The target is a protein from Pseudomonadota annotated as "polyketide cyclase / dehydrase and lipid transport". Its binding site combines a largely hydrophobic helical surface, a few charged side chains, and loops rich in glycine and proline.

Target sequence: MPVVIDHEFKASAEQLWEILGTPDRVDWVPGVTSCTFDGEVRSLDLPGAGAIKERILNHDSEARILEYSCFESPGALESHRAKMEITATDGGCRLQWQAEVKPEVIEPFIKGSMEGCITRLEEMLQ

The starting binder, a 68-residue minibinder, is: GLKELQELLAEMLRHRANQTKIYDRGIHEEPEKYSEEVLEAVRKRFKNEDKNMNAFIDKLRRQIKALQ

Folding the sequences together gives this model.
Amino acid sequence: MPVVIDHEFKASAEQLWEILGTPDRVDWVPGVTSCTFDGEVRSLDLPGAGAIKERILNHDSEARILEYSCFESPGALESHRAKMEITATDGGCRLQWQAEVKPEVIEPFIKGSMEGCITRLEEMLQ
Amino acid sequence: GLKELQELLAEMLRHRANQTKIYDRGIHEEPEKYSEEVLEAVRKRFKNEDKNMNAFIDKLRRQIKALQ
């Protein structure tokens, strides 16, 4: 079963998409300040997990959907595919963020890291 | 700046504590949930990531001290 986060922000869908929908922007990830991005693959260094590479699979600014996959990681990650979808709401916006991860045993750790990103996003958008 | 580094330190300490809590729950509170092969993989992954996080936090503490 995928990891799922469904979170409402008071910021507008446009404000959140400016951050999450800009693939080479990674300052929303705790402890990460920059990445290398070649238009398809972003390479970044996570404080815990180390150096990773993620491929952007779908970048749809009209639907506010970003799909990506971590395909290189020093850990025991066999596969990873994630999707972010941002929709406007009356009070701001809604982020639906899911990740399919193997081996399944690491899902709680991945979800914990994603929750940390949500906390940082809330602080950035105040 | 010093404030940003201090905020990052607090953030990283919260992350480490949460990941440790997740590990302890999965390994020590619900041991029957996983096979022995799976438990060993989780231990190895957690140990590597915790080591890296501790090194990151140590570096961050040194950076903060240098600005005080």
């Amino acid at each position: 079963m995928p990891v799922v986060i469904d979170h409402e922000f008071k910021a507008s869908a446009e404000q959140l998409w400016e951050i999450l929908g800009t693939p080479d922007r990674v300052d929303w990830v705790p402890g990460v300040t920059s990445c290398t991005f070649d238009g398809e693959v972003r390479s970044l260094d996570l404080p815990g997990a180390g150096a990773i590479k993620e491929r952007i699979l779908n970048h749809d600014s009209e639907a506010r959907i970003l799909e990506y996959s971590c395909f290189e990681s020093p850990g025991a990650l066999e596969s990873h595919r994630a999707k972010m979808e941002i929709t406007a709401t009356d009070g701001g916006c809604r982020l639906q963020w899911q990740a399919e991860v193997k081996p399944e045993v690491i899902e709680p750790f991945i979800k914990g890291s994603m929750e940390g990103c949500i906390t940082r996003l809330e602080e950035m958008l105040q | 700046g010093l404030k940003e580094l201090q905020e990052l330190l607090a953030e990283m300490l919260r992350h480490r504590a949460n990941q440790t809590k997740i590990y302890d729950r999965g390994i020590h509170e619900e041991p029957e949930k996983y096979s022995e092969e799976v438990l060993e993989a989780v231990r190895k992954r957690f140990k590597n990531e915790d080591k890296n996080m501790n090194a990151f936090i140590d570096k961050l503490r040194r950076q903060i001290k240098a600005l005080q």

Two binder helices face the site. Helix 1 runs past the target's R120, P30 and F109, and helix 2 returns from the target's V105 toward its loop at P47 to A49. Every verdict on binding here comes from a computed assessment of the interface, and the structures too are modelled rather than measured. Each mutant is made from the running best, initially the starting binder, and compared with it.

What happens with Q19→H, in the binder's helix 1?

Prediction: A large loss. Histidine lies against the target's F109 as glutamine does, but the binder adopts a different pose. A rigid ring may fit poorly where a flexible amide sits, and Q19 stays.

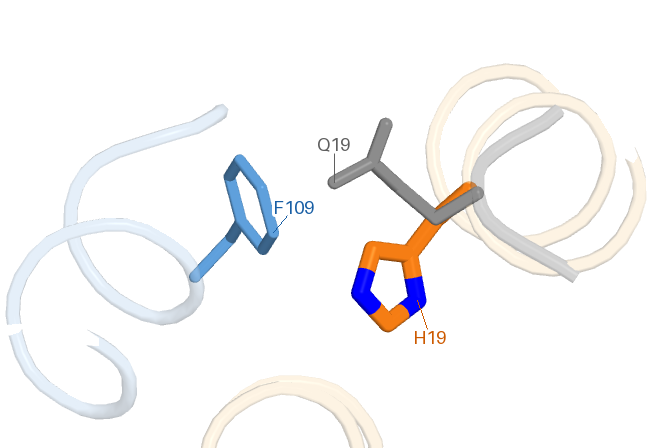
Q19→H beside target F109, with the old binder laid onto the new pose; in close-ups the old side chain is gray, the new one orange and target residues blue. Only one of the repeated predictions is pictured each time, with dashes for its possible hydrogen bonds; some don't hold up in repeat predictions, and the text doesn't count them.

How does the binder fare with V38→D and M53→T together, both in helix 2?

Prediction: It is expected to bind more tightly. Aspartate keeps valine's contact with the target's V105, while position 53 trades packing against the target's P47 for a hydrogen bond between their backbones. Elsewhere, binder L8 reaches target G31 and binder K44 reaches target G75 and A76, although some other contacts lapse. This mutant alone cannot divide the credit, and both mutations enter the running best.

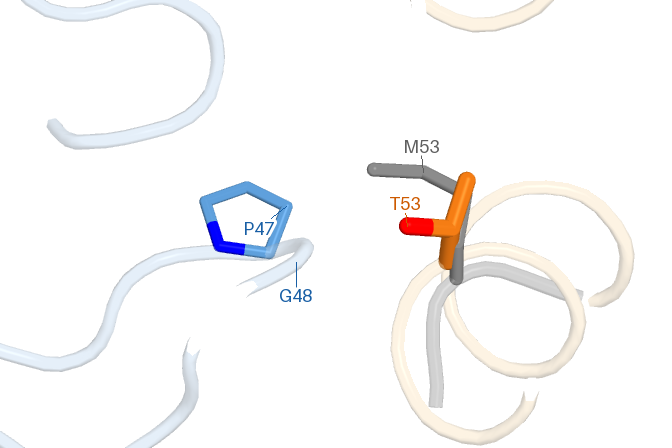
M53→T with target P47 and G48.

What if D38→V restores the valine while T53 stays?

Prediction: The effect is negative. Either residue touches the target's V105, but with valine, binder K44 leaves target G75 and A76 and binder R45 leaves target F109, despite new contacts elsewhere. Aspartate therefore contributes in its own right, perhaps by influencing how helix 2 sits, and is kept.

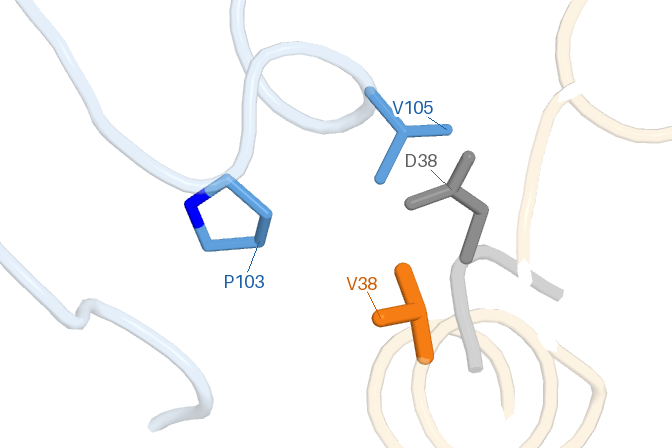
D38→V with target P103 and V105.

What does R45→M do, further along helix 2?

Prediction: This mutant is modelled to bind more weakly. Arginine rests against the target's I106 and F109, whereas methionine only grazes its G75 and A76, and the pose shifts. Being hydrophobic seems insufficient if the side chain misses the hydrophobic patch.

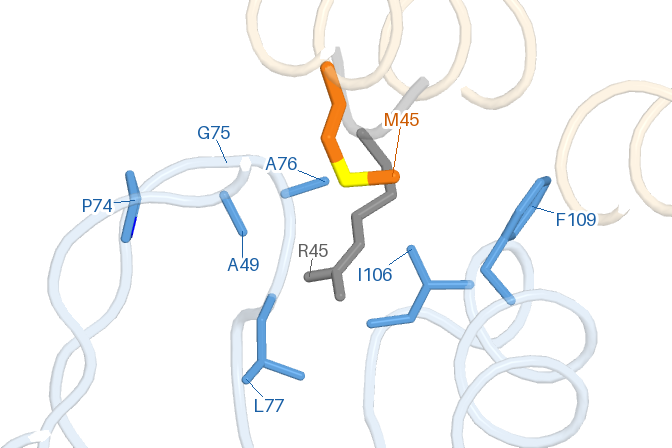
R45→M among target A49, P74, G75, A76, L77, I106 and F109.

What follows when E11→Q removes a charge from helix 1?

Prediction: Essentially no change, so E11 stays. Glutamate forms a salt bridge with the target's R120 but also lies near its negatively charged E123. Glutamine touches target P30 instead. Giving up an attraction and a repulsion together may roughly balance out.

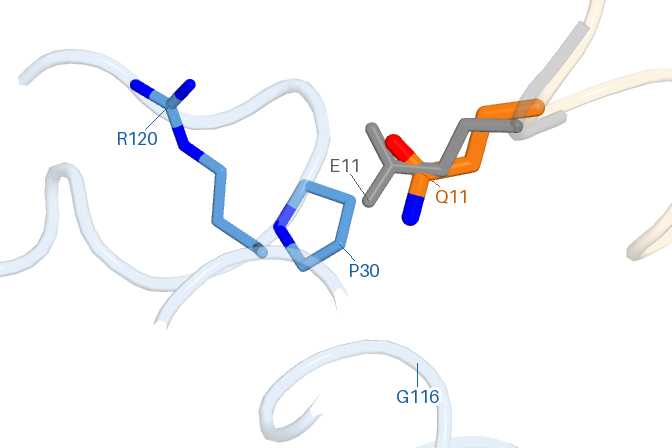
E11→Q with target P30, G116 and R120.

And E11→V, at the same position?

Prediction: The effect is strongly negative. Valine also exchanges the salt bridge for contact with target P30, so the missing bridge alone cannot explain the result. Binder K44 also loses target G75. A short, nonpolar side chain that branches next to the backbone may suit neither the helix nor its charged surroundings.

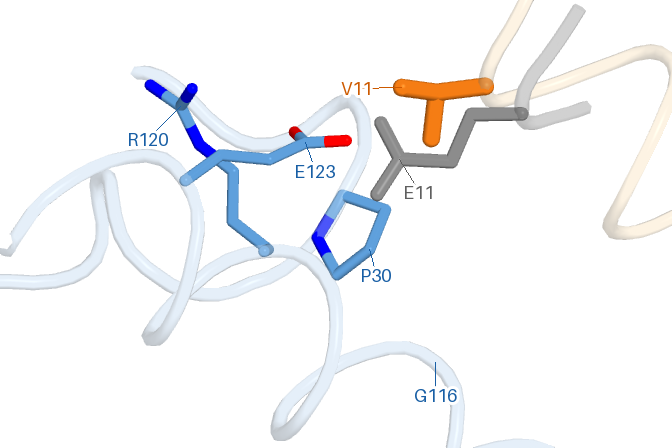
E11→V with target P30, G116, R120 and E123.

How does valine fare in helix 2, as N48→V?

Prediction: Computed binding stays about level. The binder's N48 hydrogen-bonds to the backbone of target A49 and leans on target P74 and G75. Valine drops the bond but keeps the packing, which suggests that this bond is dispensable. The running best retains N48.

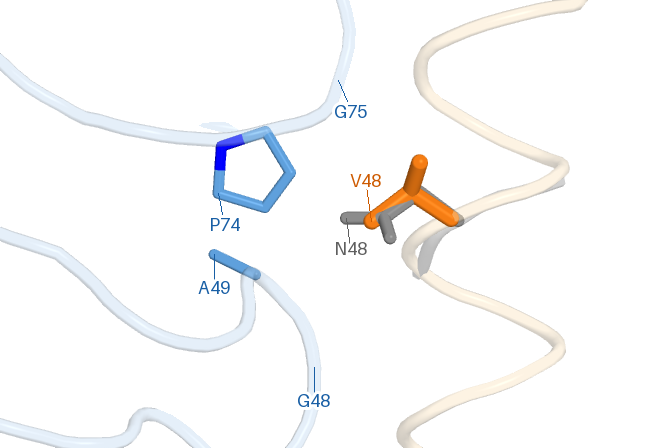
N48→V with target G48, A49, P74 and G75.

What comes of a longer side chain in helix 2, D38→M?

Prediction: A large loss. Aspartate sits against the target's V105, but the methionine mutant cannot be placed reliably on the target, so its contacts offer no explanation. As with valine, a hydrophobic replacement does worse here despite having a hydrophobic neighbor.

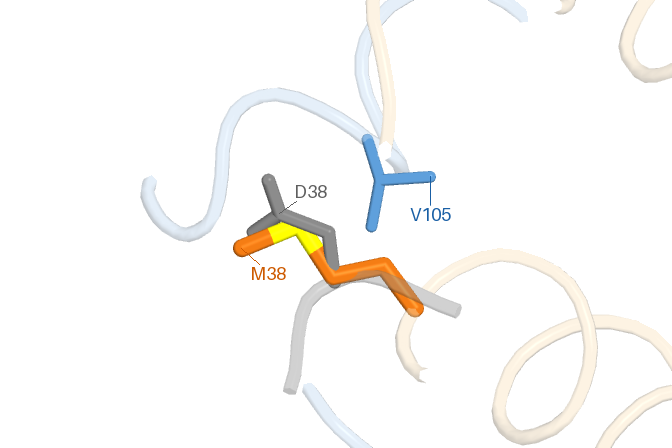
D38→M beside target V105.

Back in helix 1, what about E11→I?

Prediction: Binding is expected to weaken. Isoleucine meets the target's P30 and T119 in place of the bridge to R120, and binder N48 loses target G75. The added reach might explain why the loss is milder than with valine. Across the three replacements, polarity or an unbranched stem appears to matter more than charge.

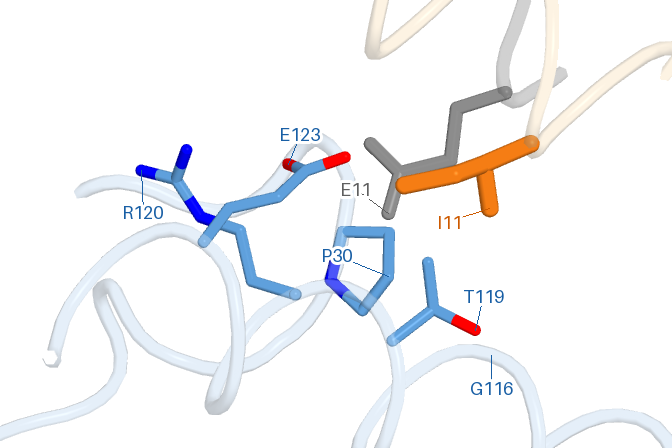
E11→I with target P30, G116, T119, R120 and E123.

What does F56→Y do by adding a hydroxyl to a ring in helix 2?

Prediction: The effect is neutral. Both rings lie against the target's G31 and P47, and tyrosine adds a hydrogen bond to the G31 backbone. That bond may only repay the cost of taking the hydroxyl out of water. F56 stays.

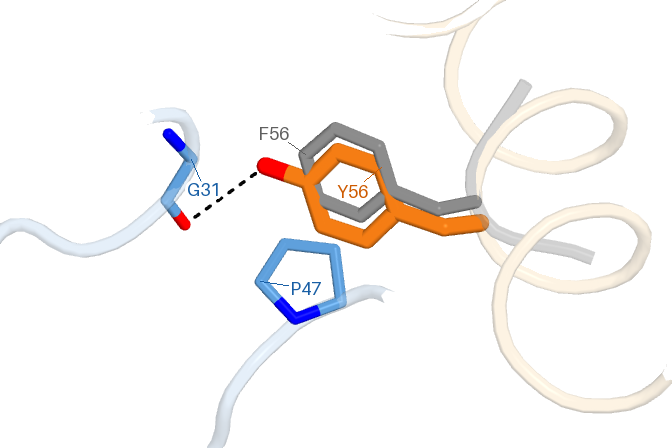
F56→Y with target G31 and P47.

How does the binder respond to I22→N, in helix 1?

Prediction: It is modelled to bind far more weakly. Isoleucine covers the target's P108 and F109, while the mutant has no dependable pose. A polar amide is probably a poor partner for those two nonpolar rings.

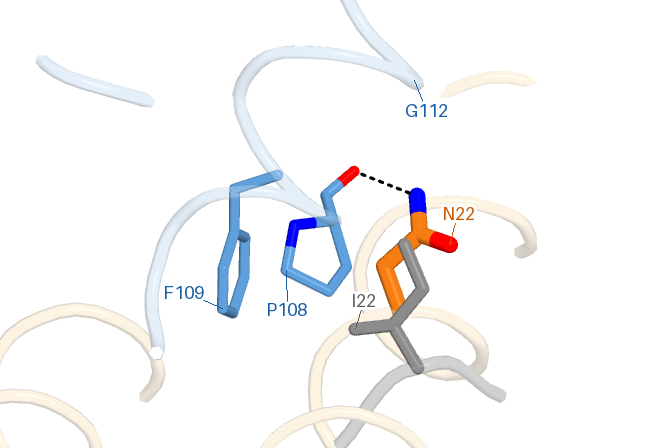
I22→N with target P108, F109 and G112.

What if helix 2 takes both D38→L and N48→D?

Prediction: A large loss. In the running best, these positions touch the target's V105 and its loop residues A49, P74 and G75; where the mutant sits is uncertain. Leucine may share the trouble of other hydrophobic residues at 38, or the new charge at 48 may sit badly near backbone carbonyls. The two effects cannot be separated.

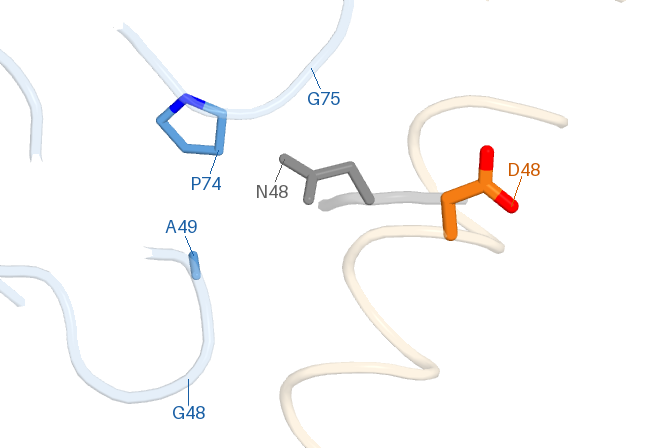
N48→D with target G48, A49, P74 and G75.

What about one mutation in each helix, Q19→Y with N52→S?

Prediction: The combined effect is negative. Tyrosine keeps glutamine's contact with target F109, although binder F46 loses its own. Serine still touches target G48 but lacks asparagine's hydrogen bond to that backbone, plausibly because it is shorter. Either mutation could be responsible, and neither is kept.

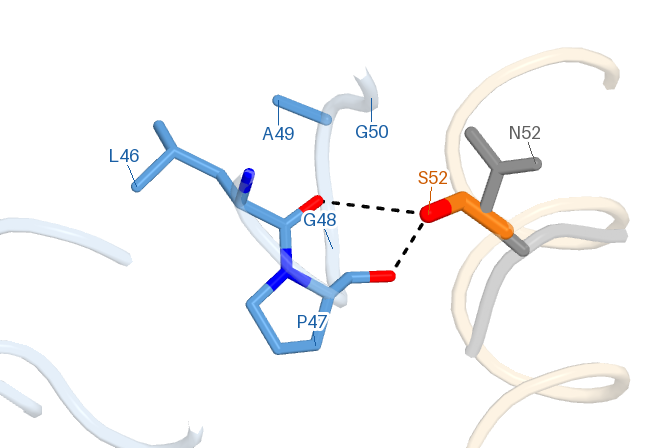
N52→S with target L46, P47, G48, A49 and G50.

Where does K44→Y, in the middle of helix 2, leave the binder?

Prediction: Much weaker binding is expected. Lysine lies along the target's G75 and A76, and with tyrosine no trustworthy arrangement emerges. This loop may accommodate a slim, flexible chain more easily than a broad ring.

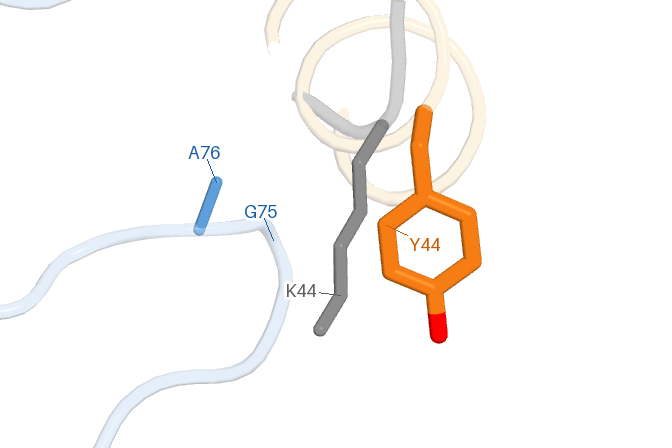
K44→Y with target G75 and A76, the mutant laid onto the earlier design's pose.

What happens when L8→A shortens a side chain early in helix 1?

Prediction: Little changes. Leucine touches the target's G31, whereas alanine has no lasting contact. Meanwhile binder M12 gains target P30, and binder Q19 and Y23 make new contacts with target F109. Either these compensate or leucine contributes little. L8 remains.

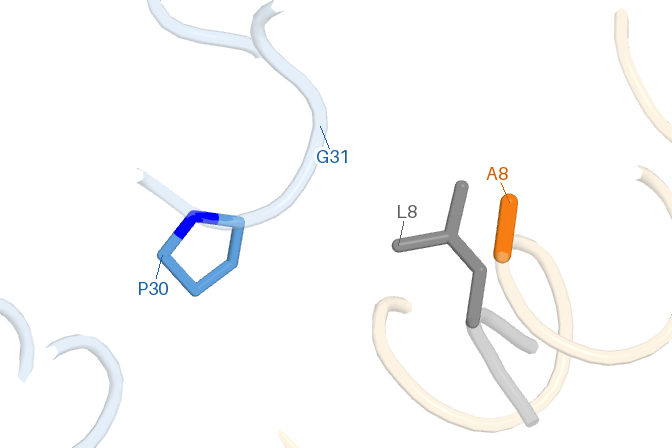
L8→A with target P30 and G31.

What does an aromatic ring do in helix 2, as R45→Y?

Prediction: A gain. Tyrosine keeps arginine's contacts with the target's I106 and F109 and extends to I110. Binder Q19 also gains a hydrogen bond to the backbone of target F109, and binder Y23 settles against that residue. The ring seems to fill the hydrophobic patch that methionine misses, and Y45 joins the running best.

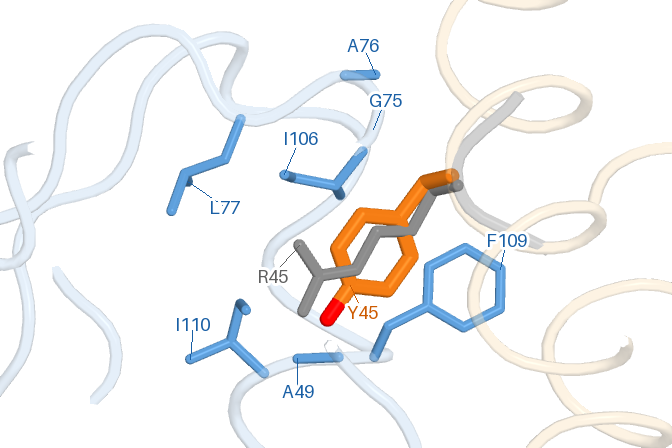
R45→Y among target A49, G75, A76, L77, I106, F109 and I110.

What about G26→I, toward the end of helix 1?

Prediction: The effect is positive, and I26 is carried forward. Glycine has no steady contact, and isoleucine only brushes the target's V105 and F109, so direct packing explains little. Binder E49 gains a hydrogen bond to the backbone of target A49. Replacing flexible glycine may also steady the helix.

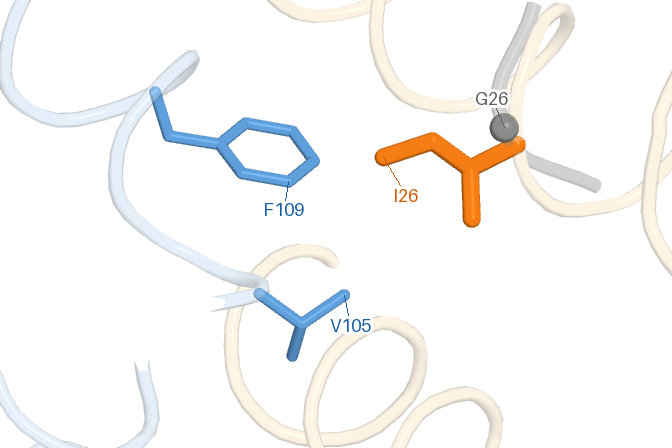
G26→I with target V105 and F109.

How does E49→F fare in helix 2?

Prediction: Modelled binding is about the same. Phenylalanine keeps glutamate's contact with the target's G48 but loses the hydrogen bond to its A49. Contacts gained elsewhere, including binder I26 against target F109, may make up the difference. E49 stays.

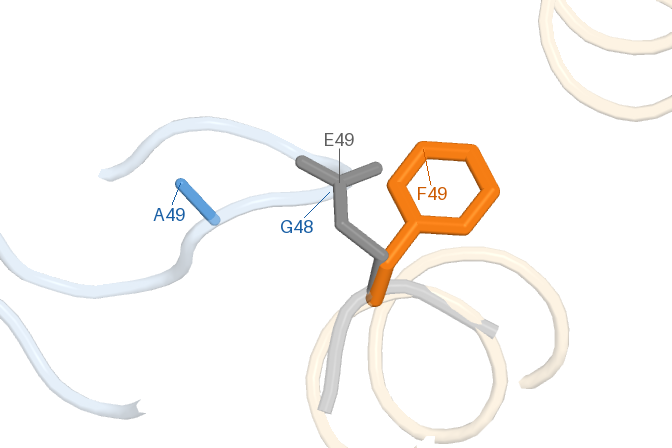
E49→F with target G48 and A49.

The best design overall carries G26→I, V38→D, R45→Y and M53→T, and is predicted to bind far more tightly than the starting binder.

Its sequence is: GLKELQELLAEMLRHRANQTKIYDRIIHEEPEKYSEEDLEAVRKYFKNEDKNTNAFIDKLRRQIKALQ

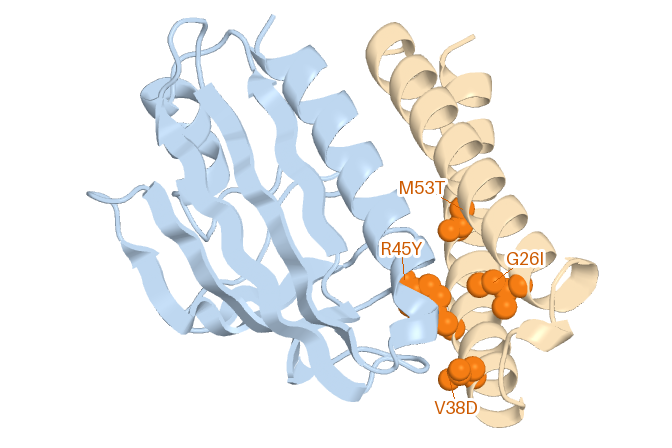
The whole final complex, with the target pale blue, the binder pale orange and the side chains that differ from the start as orange spheres.

What, then, does this target want from a binder? The predictions favor nonpolar coverage of its helical patch at V105, I106, P108, F109 and I110. On the binder, that means isoleucine at 22 and tyrosine at 45, with Y23, Y34 and V42 alongside. They also favor glutamine at 19, isoleucine over glycine at 26, and aspartate over hydrophobic side chains at 38.

Against the target's loops, the favored binder has a flexible lysine at 44, while its N48, E49, N52 and T53 hydrogen-bond to the backbone of target P47 to A49. The bonds from 48 and 49 can each be given up with little predicted effect, and an extra one from 56 brings no clear gain. Near the target's R120 and E123, binder position 11 does best with glutamate or glutamine.

The predictions argue against valine or isoleucine at binder position 11, histidine at 19, asparagine at 22, valine or methionine at 38, tyrosine at 44 and methionine at 45.